# Ester cyclase minibinder: notes on a two-helix interface

The target was an ester cyclase from Actinomycetes, and the binder was a 71-residue minibinder that met it with two helices.

Target sequence: MTTIDDVTQLVRDYGRLWDADAPRDLVDRVLAPEVVDHDPQPGQQPGREGLRQVLELYHAVFPDLRLTDDDVLVCADRAVLRWHATGTHEGDQLGIPATHREIRFAGIDIVRIEGGRVVERWGYGNDLQVQQQLS

Starting binder sequence: MMTREQRIRRLRRQMRDLAGFIRWFRRHLATTTDGWERHVLEAMLKAAIGLYKEAREELAEEEALLRREQQ

The two are predicted to dock like this:
Amino acid sequence: MTTIDDVTQLVRDYGRLWDADAPRDLVDRVLAPEVVDHDPQPGQQPGREGLRQVLELYHAVFPDLRLTDDDVLVCADRAVLRWHATGTHEGDQLGIPATHREIRFAGIDIVRIEGGRVVERWGYGNDLQVQQQLS
Amino acid sequence: MMTREQRIRRLRRQMRDLAGFIRWFRRHLATTTDGWERHVLEAMLKAAIGLYKEAREELAEEEALLRREQQ
């Protein structure tokens, strides 16, 4: 049985996955192998391996990416993570040549938790907000 | 980057998912007897409603732009 404190920490660890300096094995501890990403990147593989690749992509583009968990709200097997993040645009893997600009963006993730791991995620970030800062 | 048609499909899916979350939060809010749980559910519900409204506005903008591109 998973406590609210355990789920809250799991959600904070989920947010930490986006930090460029996150431990490499954190993905395996946080995400279920068959995790469903309801808001995938174009061409993303299914499951944990697909999300691992997305995390690697963002870390290559923003090698100093840091996410702050502004609110973590947990009820039953659902959680809402409100966050903001900063990073310097140093890679071109998102299709825009590196601008070397610092960007700030914010969003909300909703996750479902089962067996002490994230089994589903929904991401509500604003890609337009990022594009506007890089143009 | 996604095409406009891909963004429209994503926004429609996001709104459908958010509507489901809103129903889920409302259902649990109606049965909770714990003040802290009620507070958390109210915050989660408010967040989901806000996201739904933002997605609806963005969808309307994308659909308008798509119509202009097809003329």
């Amino acid at each position: 049985m998973t406590t609210i404190d355990d789920v809250t920490q799991l959600v904070r660890d989920y947010g930490r996955l986006w930090d460029a300096d996150a431990p490499r094995d954190l993905v395996d501890r946080v995400l279920a192998p068959e995790v469903v990403d309801h808001d995938p990147q174009p061409g993303q593989q299914p499951g944990r391996e697909g999300l691992r690749q997305v995390l690697e992509l963002y870390h290559a583009v923003f090698p100093d990416l840091r996410l702050t968990d502004d609110d973590v709200l947990v009820c039953a097997d659902r959680a809402v993570l409100r966050w903001h993040a900063t990073g310097t645009h140093e890679g071109d893997q998102l299709g825009i040549p590196a601008t070397h600009r610092e960007i700030r963006f914010a969003g909300i993730d909703i996750v479902r938790i089962e067996g002490g791991r994230v089994v589903e995620r929904w991401g509500y970030g604003n890609d337009l907000q990022v594009q506007q800062q890089l143009s | 980057m996604m095409t406009r048609e891909q963004r429209i499909r994503r926004l429609r899916r996001q709104m459908r998912d958010l509507a489901g979350f809103i129903r889920w939060f409302r259902r649990h809010l109606a049965t909770t007897t714990d003040g802290w749980e009620r507070h958390v559910l109210e915050a989660m519900l408010k967040a989901a409603i806000g996201l739904y409204k933002e997605a609806r506005e963005e969808l309307a903008e994308e659909e308008a732009l798509l119509r202009r591109e097809q003329q």

A computed interface score, not a laboratory measurement, lies behind every binding effect described here, and the structures were modelled too.

The site on the target had three parts. Its center was a sheet surface with greasy residues (L73, C75, V80, I108, I110), the aromatics W122 and Y124, and the arginines R78 and R82. On one side lay the loop from H38 to P42, which carried the acidic D39. On the other, the chain ran through N126 into a short helix, D127 to Q129.

In the starting design, helix 1 of the binder set R10, R13 and Q14 near D39, with L18, F21 and W24 further along over the sheet. Helix 2 laid V40, L41, A43, M44 and L51 across the strands. Each mutant below was made from the working design, meaning the best one so far.

## W122 and the far ends of the helices

The first mutant carried one change, D17Y, in helix 1. It was predicted to impair binding severely, so the starting design remained the working design. The binder's D17 had packed against the target's W122 and hydrogen-bonded to it. Y17 could not be placed with confidence. A likely reason is bulk: tyrosine is much larger than aspartate, and the space beside W122 may not have admitted it.

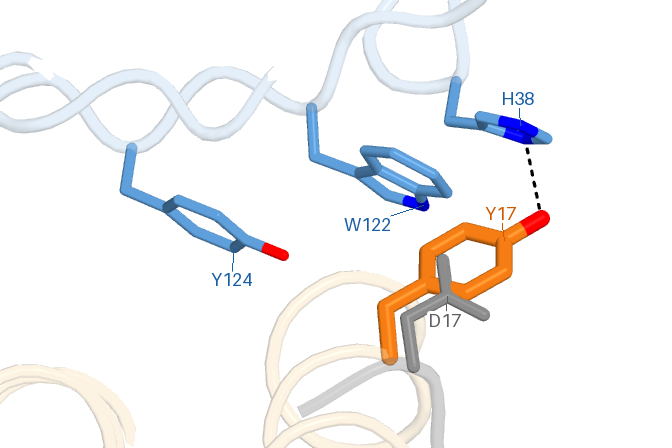
Close-up of D17Y, with the old side chain in gray, the new one in orange, and target residues H38, W122 and Y124 in blue. Here and below, any dashes link polar atoms that lie close in one sampled model; the text counts only contacts that most of the models share.

The next mutant paired H28L, late in helix 1, with E58Q, late in helix 2. Predicted affinity rose, and the pair was carried forward. H28 and E58 had made no steady contact with the target, whereas L28 packed against C75 and Q58 against L128. Two uncharged side chains probably suited these greasy neighbors better. The whole binder also shifted, bringing F21 onto Y124 and both W24 and F25 onto V80, while D17 lost its hydrogen bond to W122. The two changes were not separated, so neither can claim the gain.

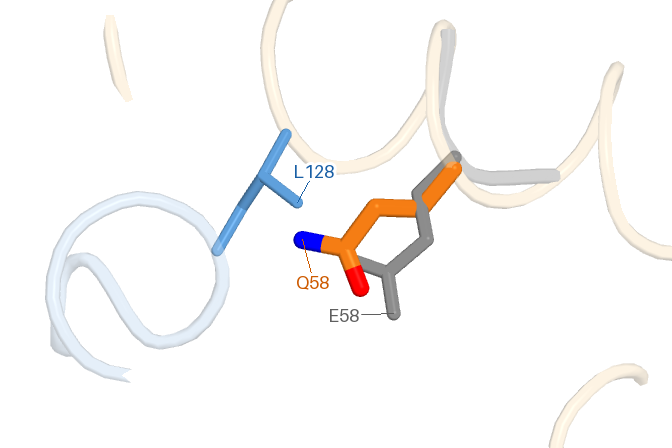
Close-up of E58Q, with the old binder laid onto the new pose and target residue L128 drawn.

## Y124, R82 and the neighboring strands

L18E put a charge in the middle of helix 1. The mutant underperformed the working design in silico by a wide margin and was dropped. L18 had packed against the target's Y124, but E18 had no reliable modelled position. The plain inference is that a greasy side chain suited the face of this aromatic ring, and a charged one would have paid to lose its water there.

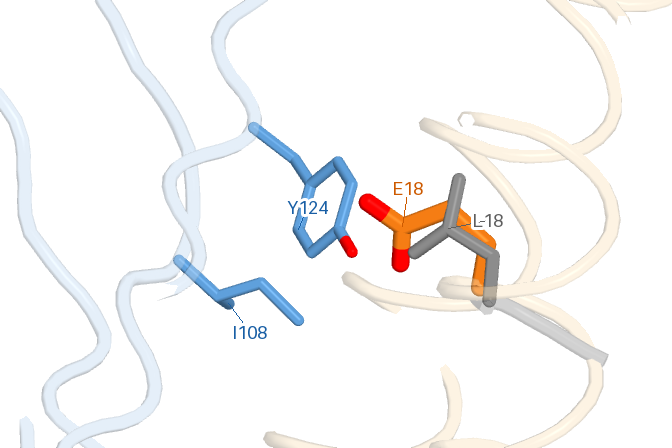
Close-up of L18E, with the variant laid onto the earlier design's pose and target residues I108 and Y124 drawn.

Two changes in helix 2 came next, A47G and E57F. Together they were expected to hurt binding badly, and the working design stayed in place. A47 had packed against R82, while G47 had only a faint contact with I108. At the other position, F57 gained packing on L128, which E57 had hardly met. That new contact did not rescue the mutant. Glycine's missing methyl group may have mattered, but the pair leaves the blame open.

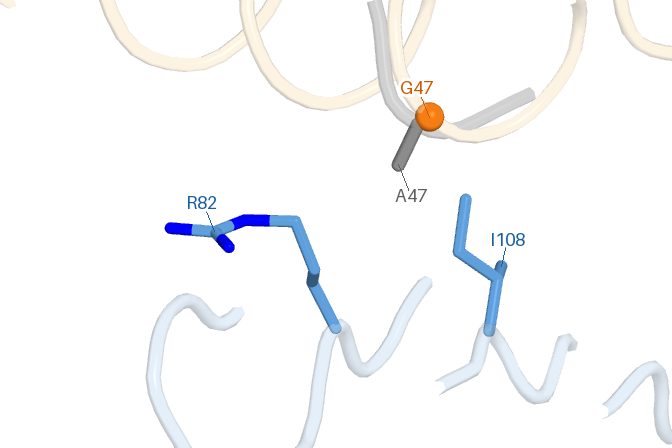
Close-up of A47G, with target residues R82 and I108 drawn.

M2E, in the binder's leading loop, was then combined with M44G in helix 2. Predicted affinity fell steeply, and the mutant was set aside. M2 had packed against P42, and M44 had covered D71, V72, V80 and R82. Neither replacement could be positioned confidently. Glycine has no side chain to cover a surface that broad, which probably contributed, though M2E was changed at the same time.

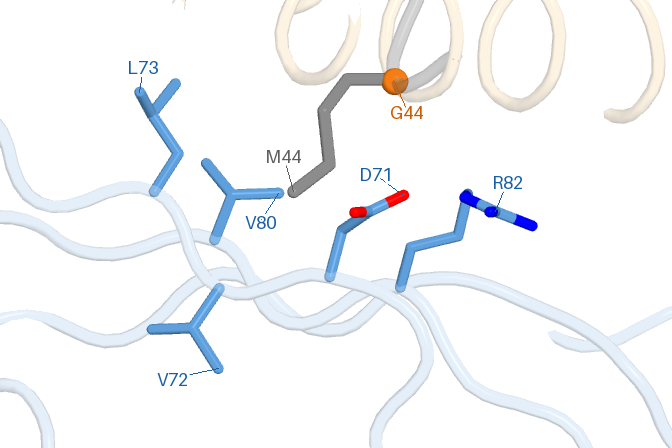
Close-up of M44G, with the variant laid onto the earlier design's pose and target residues D71, V72, L73, V80 and R82 drawn.

## L73 and the D39 loop

L41I swapped one greasy side chain for another of the same size in helix 2. It was predicted to boost binding and became part of the working design. Both L41 and I41 packed against the target's L73, so the direct contact looked the same before and after. Elsewhere, the binder's M1 came to rest on G95. These contacts do not really explain the gain. They show only that a branched greasy side chain was welcome beside L73.

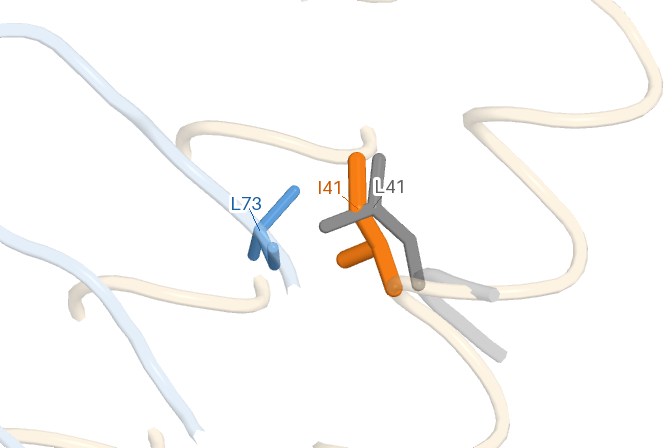
Close-up of L41I, with target residue L73 drawn.

R7M and Q14R, both in helix 1, were tried together. This mutant outperformed its parent in silico, and both changes were kept. Position 7 had no steady contact with the target as arginine or as methionine. At position 14, glutamine had packed on Y124. Arginine kept that packing and added salt bridges to D39 and D127. Positive charge between two acidic residues is a sensible explanation, although R7M was never tested apart from it. The contact between M1 and G95 disappeared.

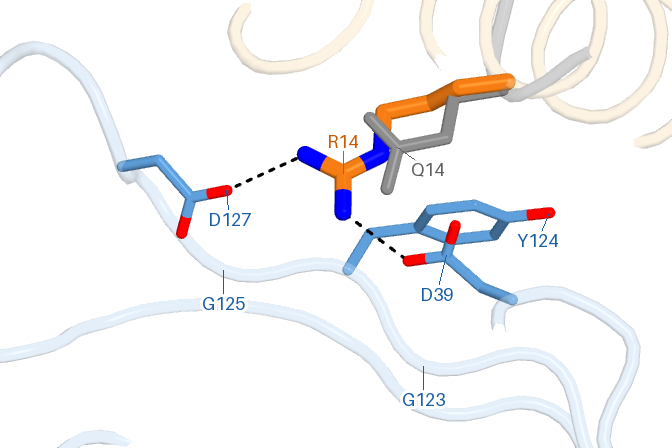
Close-up of Q14R, with target residues D39, G123, Y124, G125 and D127 drawn.

The next pair, R10N and D17S, also sat on helix 1. It was predicted to diminish binding clearly, though not drastically, and was not adopted. R10 had formed a salt bridge with D39 and hydrogen-bonded to that residue's backbone; N10 made no steady contact. S17 gave up packing on W122 for a hydrogen bond to Y124. R13 picked up a salt bridge with D39, while R14 lost the one with D127. The loss of R10's positive charge near D39 is a plausible cause, but the pair does not isolate it.

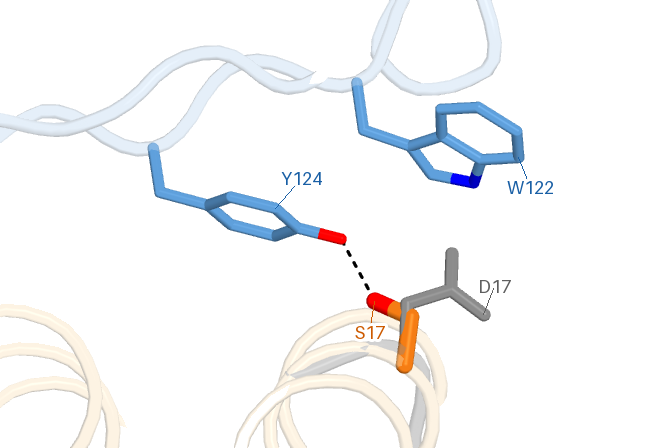
Close-up of D17S, with target residues W122 and Y124 drawn.

## The D127–Q129 helix and the C75 strand

A48N and E54T changed two positions in helix 2. The mutant was expected to bind far less well, and the working design was unchanged. A48 had only brushed I108. E54 had done much more, packing on N126 and L128 while its side chain hydrogen-bonded to the backbone of D127 and L128. Neither N48 nor T54 had a trustworthy placement. Threonine is shorter than glutamate and uncharged, so it may have been unable to replace those bonds, but A48N could have shared in the damage.

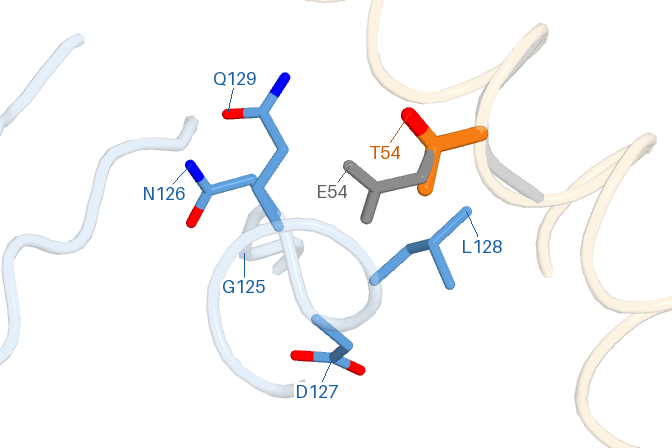
Close-up of E54T, with the variant laid onto the earlier design's pose and target residues G125, N126, D127, L128 and Q129 drawn.

L28A tested the end of helix 1 on its own. Predicted affinity dropped sharply, and L28 stayed. In the working design L28 made only light contact with L73 and C75, and A28 made no steady contact at all. The effect reached further than that: E54 lost its packing on N126 and its hydrogen bonds to the backbone of D127 and L128, while R14 gained one to the backbone of G125. Leucine's greater greasy bulk probably helped seat the binder, since its own modest contacts seem too few to account for so large a fall.

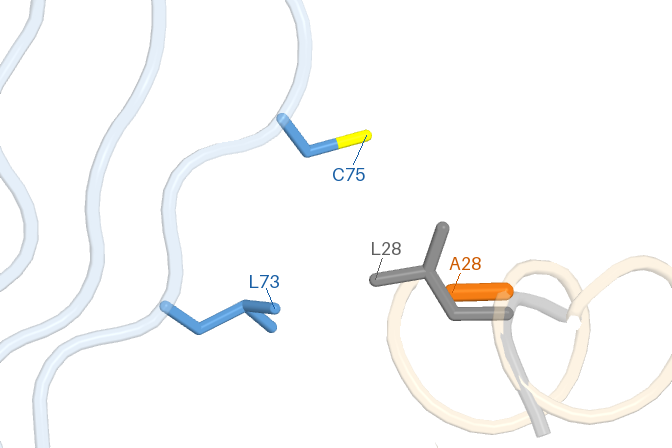
Close-up of L28A, with target residues L73 and C75 drawn.

W24G removed the largest side chain from helix 1. The mutant was predicted to bind much more weakly and went no further. W24 had packed across C75, R78 and V80, and nothing could be modelled confidently in its place. Glycine cannot cover any of that surface, which is the simplest reading of the loss.

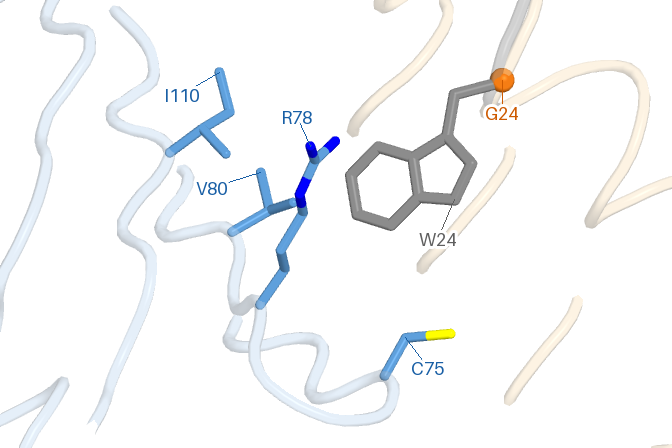
Close-up of W24G, with the variant laid onto the earlier design's pose and target residues C75, R78, V80 and I110 drawn.

## Charge near D39 and R82

R14E, in helix 1, was joined with M44N, in helix 2. The pair was predicted to impair binding heavily, so R14 and M44 were retained. E14 still packed on Y124, but its negative charge now lay close to D39, where R14 had formed salt bridges with D39 and D127. N44 hydrogen-bonded to D71 and still packed on R82, but it no longer covered V72, L73 or V80. R10 and R13 formed new salt bridges, with D127 and D39 respectively, and D17 packed on Y124. E54 lost its packing on L128 and its hydrogen bonds to the backbone of D127 and L128. Repulsion between like charges probably played a part; how much was due to M44N is unknown.

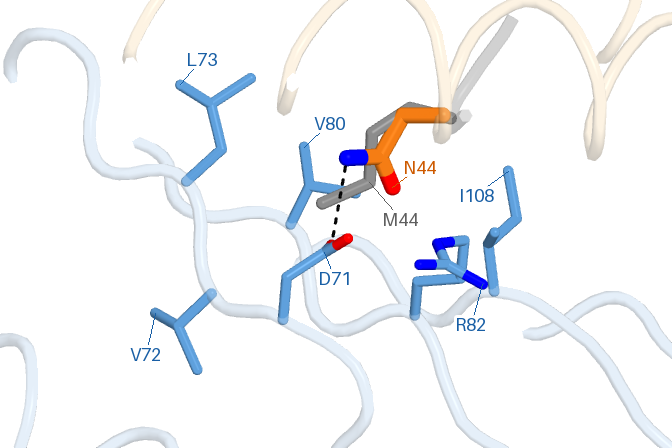
Close-up of M44N, with target residues D71, V72, L73, V80, R82 and I108 drawn.

A43E placed an acid in helix 2 beside the target's R82. Predicted affinity was essentially unchanged, and the working design kept its alanine. Both A43 and E43 packed on R82, and no salt bridge appeared in the model despite the opposite charges. L51 lost its contact with G107. With the main contact preserved, a flat result is unsurprising.

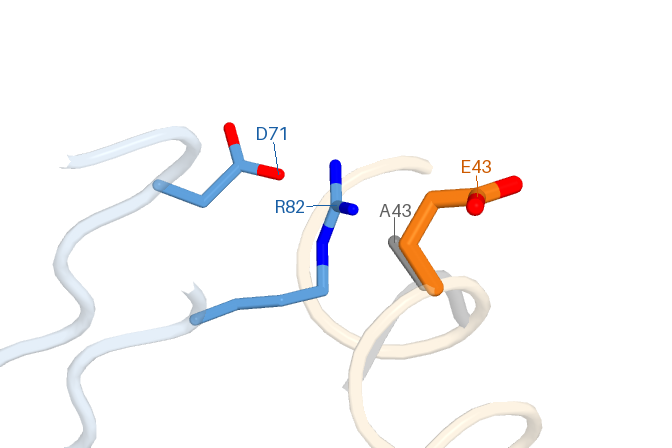
Close-up of A43E, with target residues D71 and R82 drawn.

## The aromatic pair, W122 and Y124

F21W enlarged an aromatic side chain in helix 1. It was expected neither to help nor to hurt noticeably, and F21 was kept. F21 had packed on I110, W122 and Y124. W21 held all three, reached R78 and hydrogen-bonded to Y124. Against that, R10 lost its hydrogen bond to the backbone of D39, W24 lost R78, and D17 exchanged packing on W122 for packing and a hydrogen bond at Y124. Local gains and losses elsewhere may have canceled out.

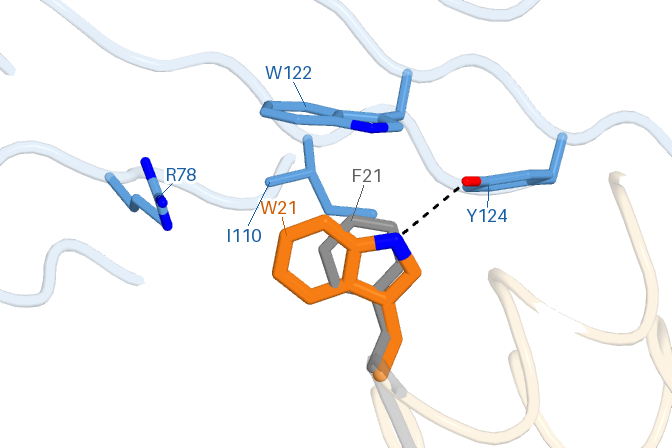
Close-up of F21W, with target residues R78, I110, W122 and Y124 drawn.

R14K and D17G were tested as a pair. In silico the mutant ran level with the working design, which was left alone. K14 kept its packing on Y124 and its salt bridge with D127. It lost the one with D39, but its side chain hydrogen-bonded to the backbone of G125. G17 barely met Y124, where D17 had packed on W122, and L51 lost I108. Lysine's retained positive charge may explain why so little changed.

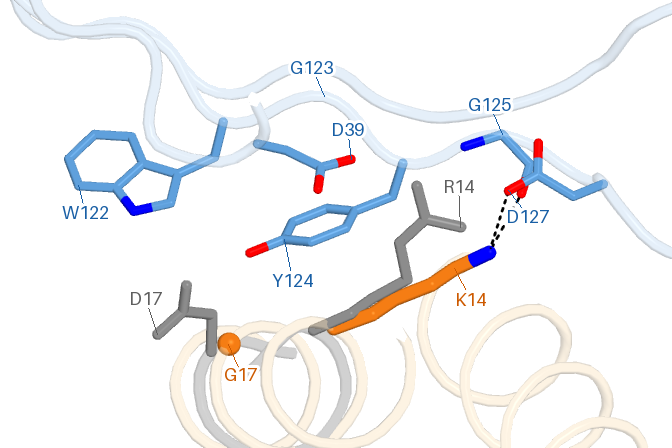
Close-up of R14K and D17G, with target residues D39, W122, G123, Y124, G125 and D127 drawn.

## From V80 across to the H38 and P42 loop

F25M in helix 1 was combined with E54R in helix 2. Predicted binding fell a long way, and neither change was taken up. F25 had packed on V80, but M25 made no steady contact. R54 only grazed Q129, losing E54's packing and its hydrogen bonds to the backbone of D127 and L128. The binder shifted as well: F21 left Y124, and W24 left C75 and V80. Reversing the charge at position 54 probably did harm, but F25M may also have contributed.

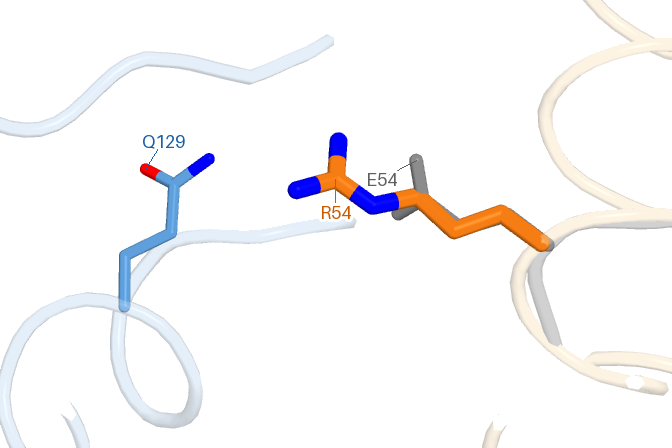
Close-up of E54R, with the old binder laid onto the new pose and target residue Q129 drawn.

R13K and L51T, one on each helix, were made together. The mutant was predicted to be much the weaker binder and was rejected. K13 kept the side-chain hydrogen bond to the backbone of H38. T51 stayed on I108 and Y124 but lost G107, G125 and N126. The pose moved, costing F21 its contact with Y124 and W24 its contacts with C75 and V80. Smaller gains came from R14 at the backbone of G125, V40 on L73 and I41 on C75. Threonine's smaller, more polar side chain is a likely contributor, because position 13 kept its bond.

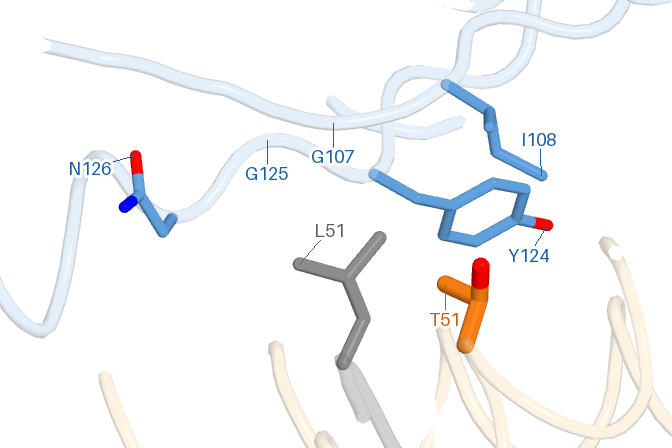
Close-up of L51T, with target residues G107, I108, Y124, G125 and N126 drawn.

R13Y and L18W changed two positions on helix 1. They were expected to hurt binding severely, and the working design held. R13 had hydrogen-bonded to the backbone of H38, and L18 had packed on Y124. Neither new aromatic settled into a dependable position. Added bulk at position 18 may have been hard to fit, but the lost arginine is an equally open explanation.

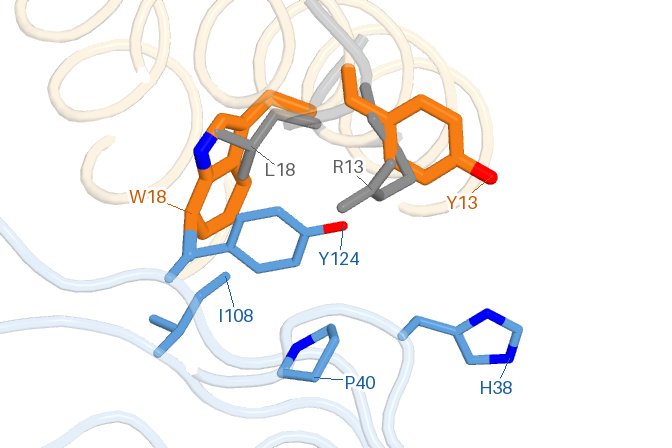
Close-up of L18W and R13Y, with target residues H38, P40, I108 and Y124 drawn.

M2E returned, this time with L51S. The mutant fell far short of the working design in silico and was discarded. E2 still packed on P42, as M2 had. S51 kept only Y124 from L51's broad set of G107, I108, Y124, G125 and N126. R10 lost both its links to D39, and R14 traded its salt bridge with D127 for a hydrogen bond to the backbone of G123. Serine is small and polar, a poor substitute for leucine on a greasy surface, though M2E was not ruled out.

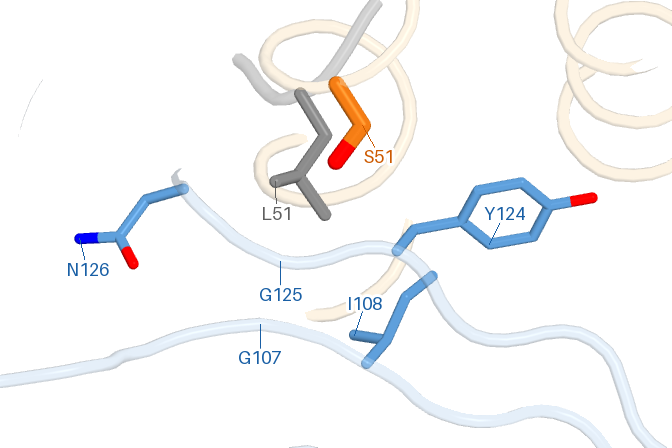
Close-up of L51S, with target residues G107, I108, Y124, G125 and N126 drawn.

## The final design

The best design was the one that combined H28L, E58Q, L41I, R7M and Q14R. Its predicted affinity was far above that of the starting binder.

Final binder sequence: MMTREQMIRRLRRRMRDLAGFIRWFRRLLATTTDGWERHVIEAMLKAAIGLYKEAREQLAEEEALLRREQQ

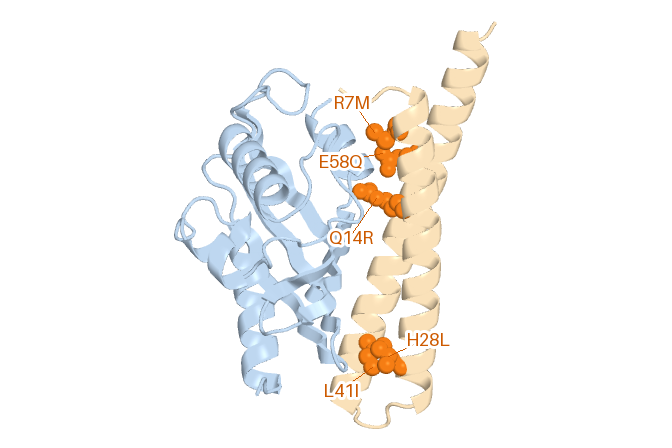
The whole final complex, with the target in pale blue, the binder in pale orange, and the side chains that differ from the start shown as orange spheres.

## What this target wants from a binder

The predictions favored a greasy, well-filled center. The clearest evidence came from single changes: leucine at 18 over glutamate, leucine at 28 over alanine, and tryptophan at 24 over glycine. Position 21 took either phenylalanine or tryptophan, so a large aromatic suited the area around I110, W122 and Y124. Isoleucine was preferred to leucine at 41. On helix 2, M44 and L51 covered much of the sheet, and every smaller or more polar replacement tried there came with a large predicted loss, although always alongside another change.

Around that center, charge had to match. Positive side chains at 10 and 14 suited the acidic D39 and D127; lysine at 14 appeared to serve about as well as arginine, while glutamate there was part of a much weaker pair. E54 looked valuable for its hydrogen bonds to the backbone of D127 and L128, but both of its replacements were tested in pairs.

Some positions were more forgiving. Position 43 accepted alanine or glutamate, and 17 tolerated glycine in the pair with R14K but not tyrosine. The roles of M2, R13, A47 and F25 remain unsettled, since each was changed only in company. For a new binder, the predictions favor filling the greasy sheet first, placing positive charge toward D39 and D127, and avoiding small or charged side chains where leucine, methionine or tryptophan covers the strands.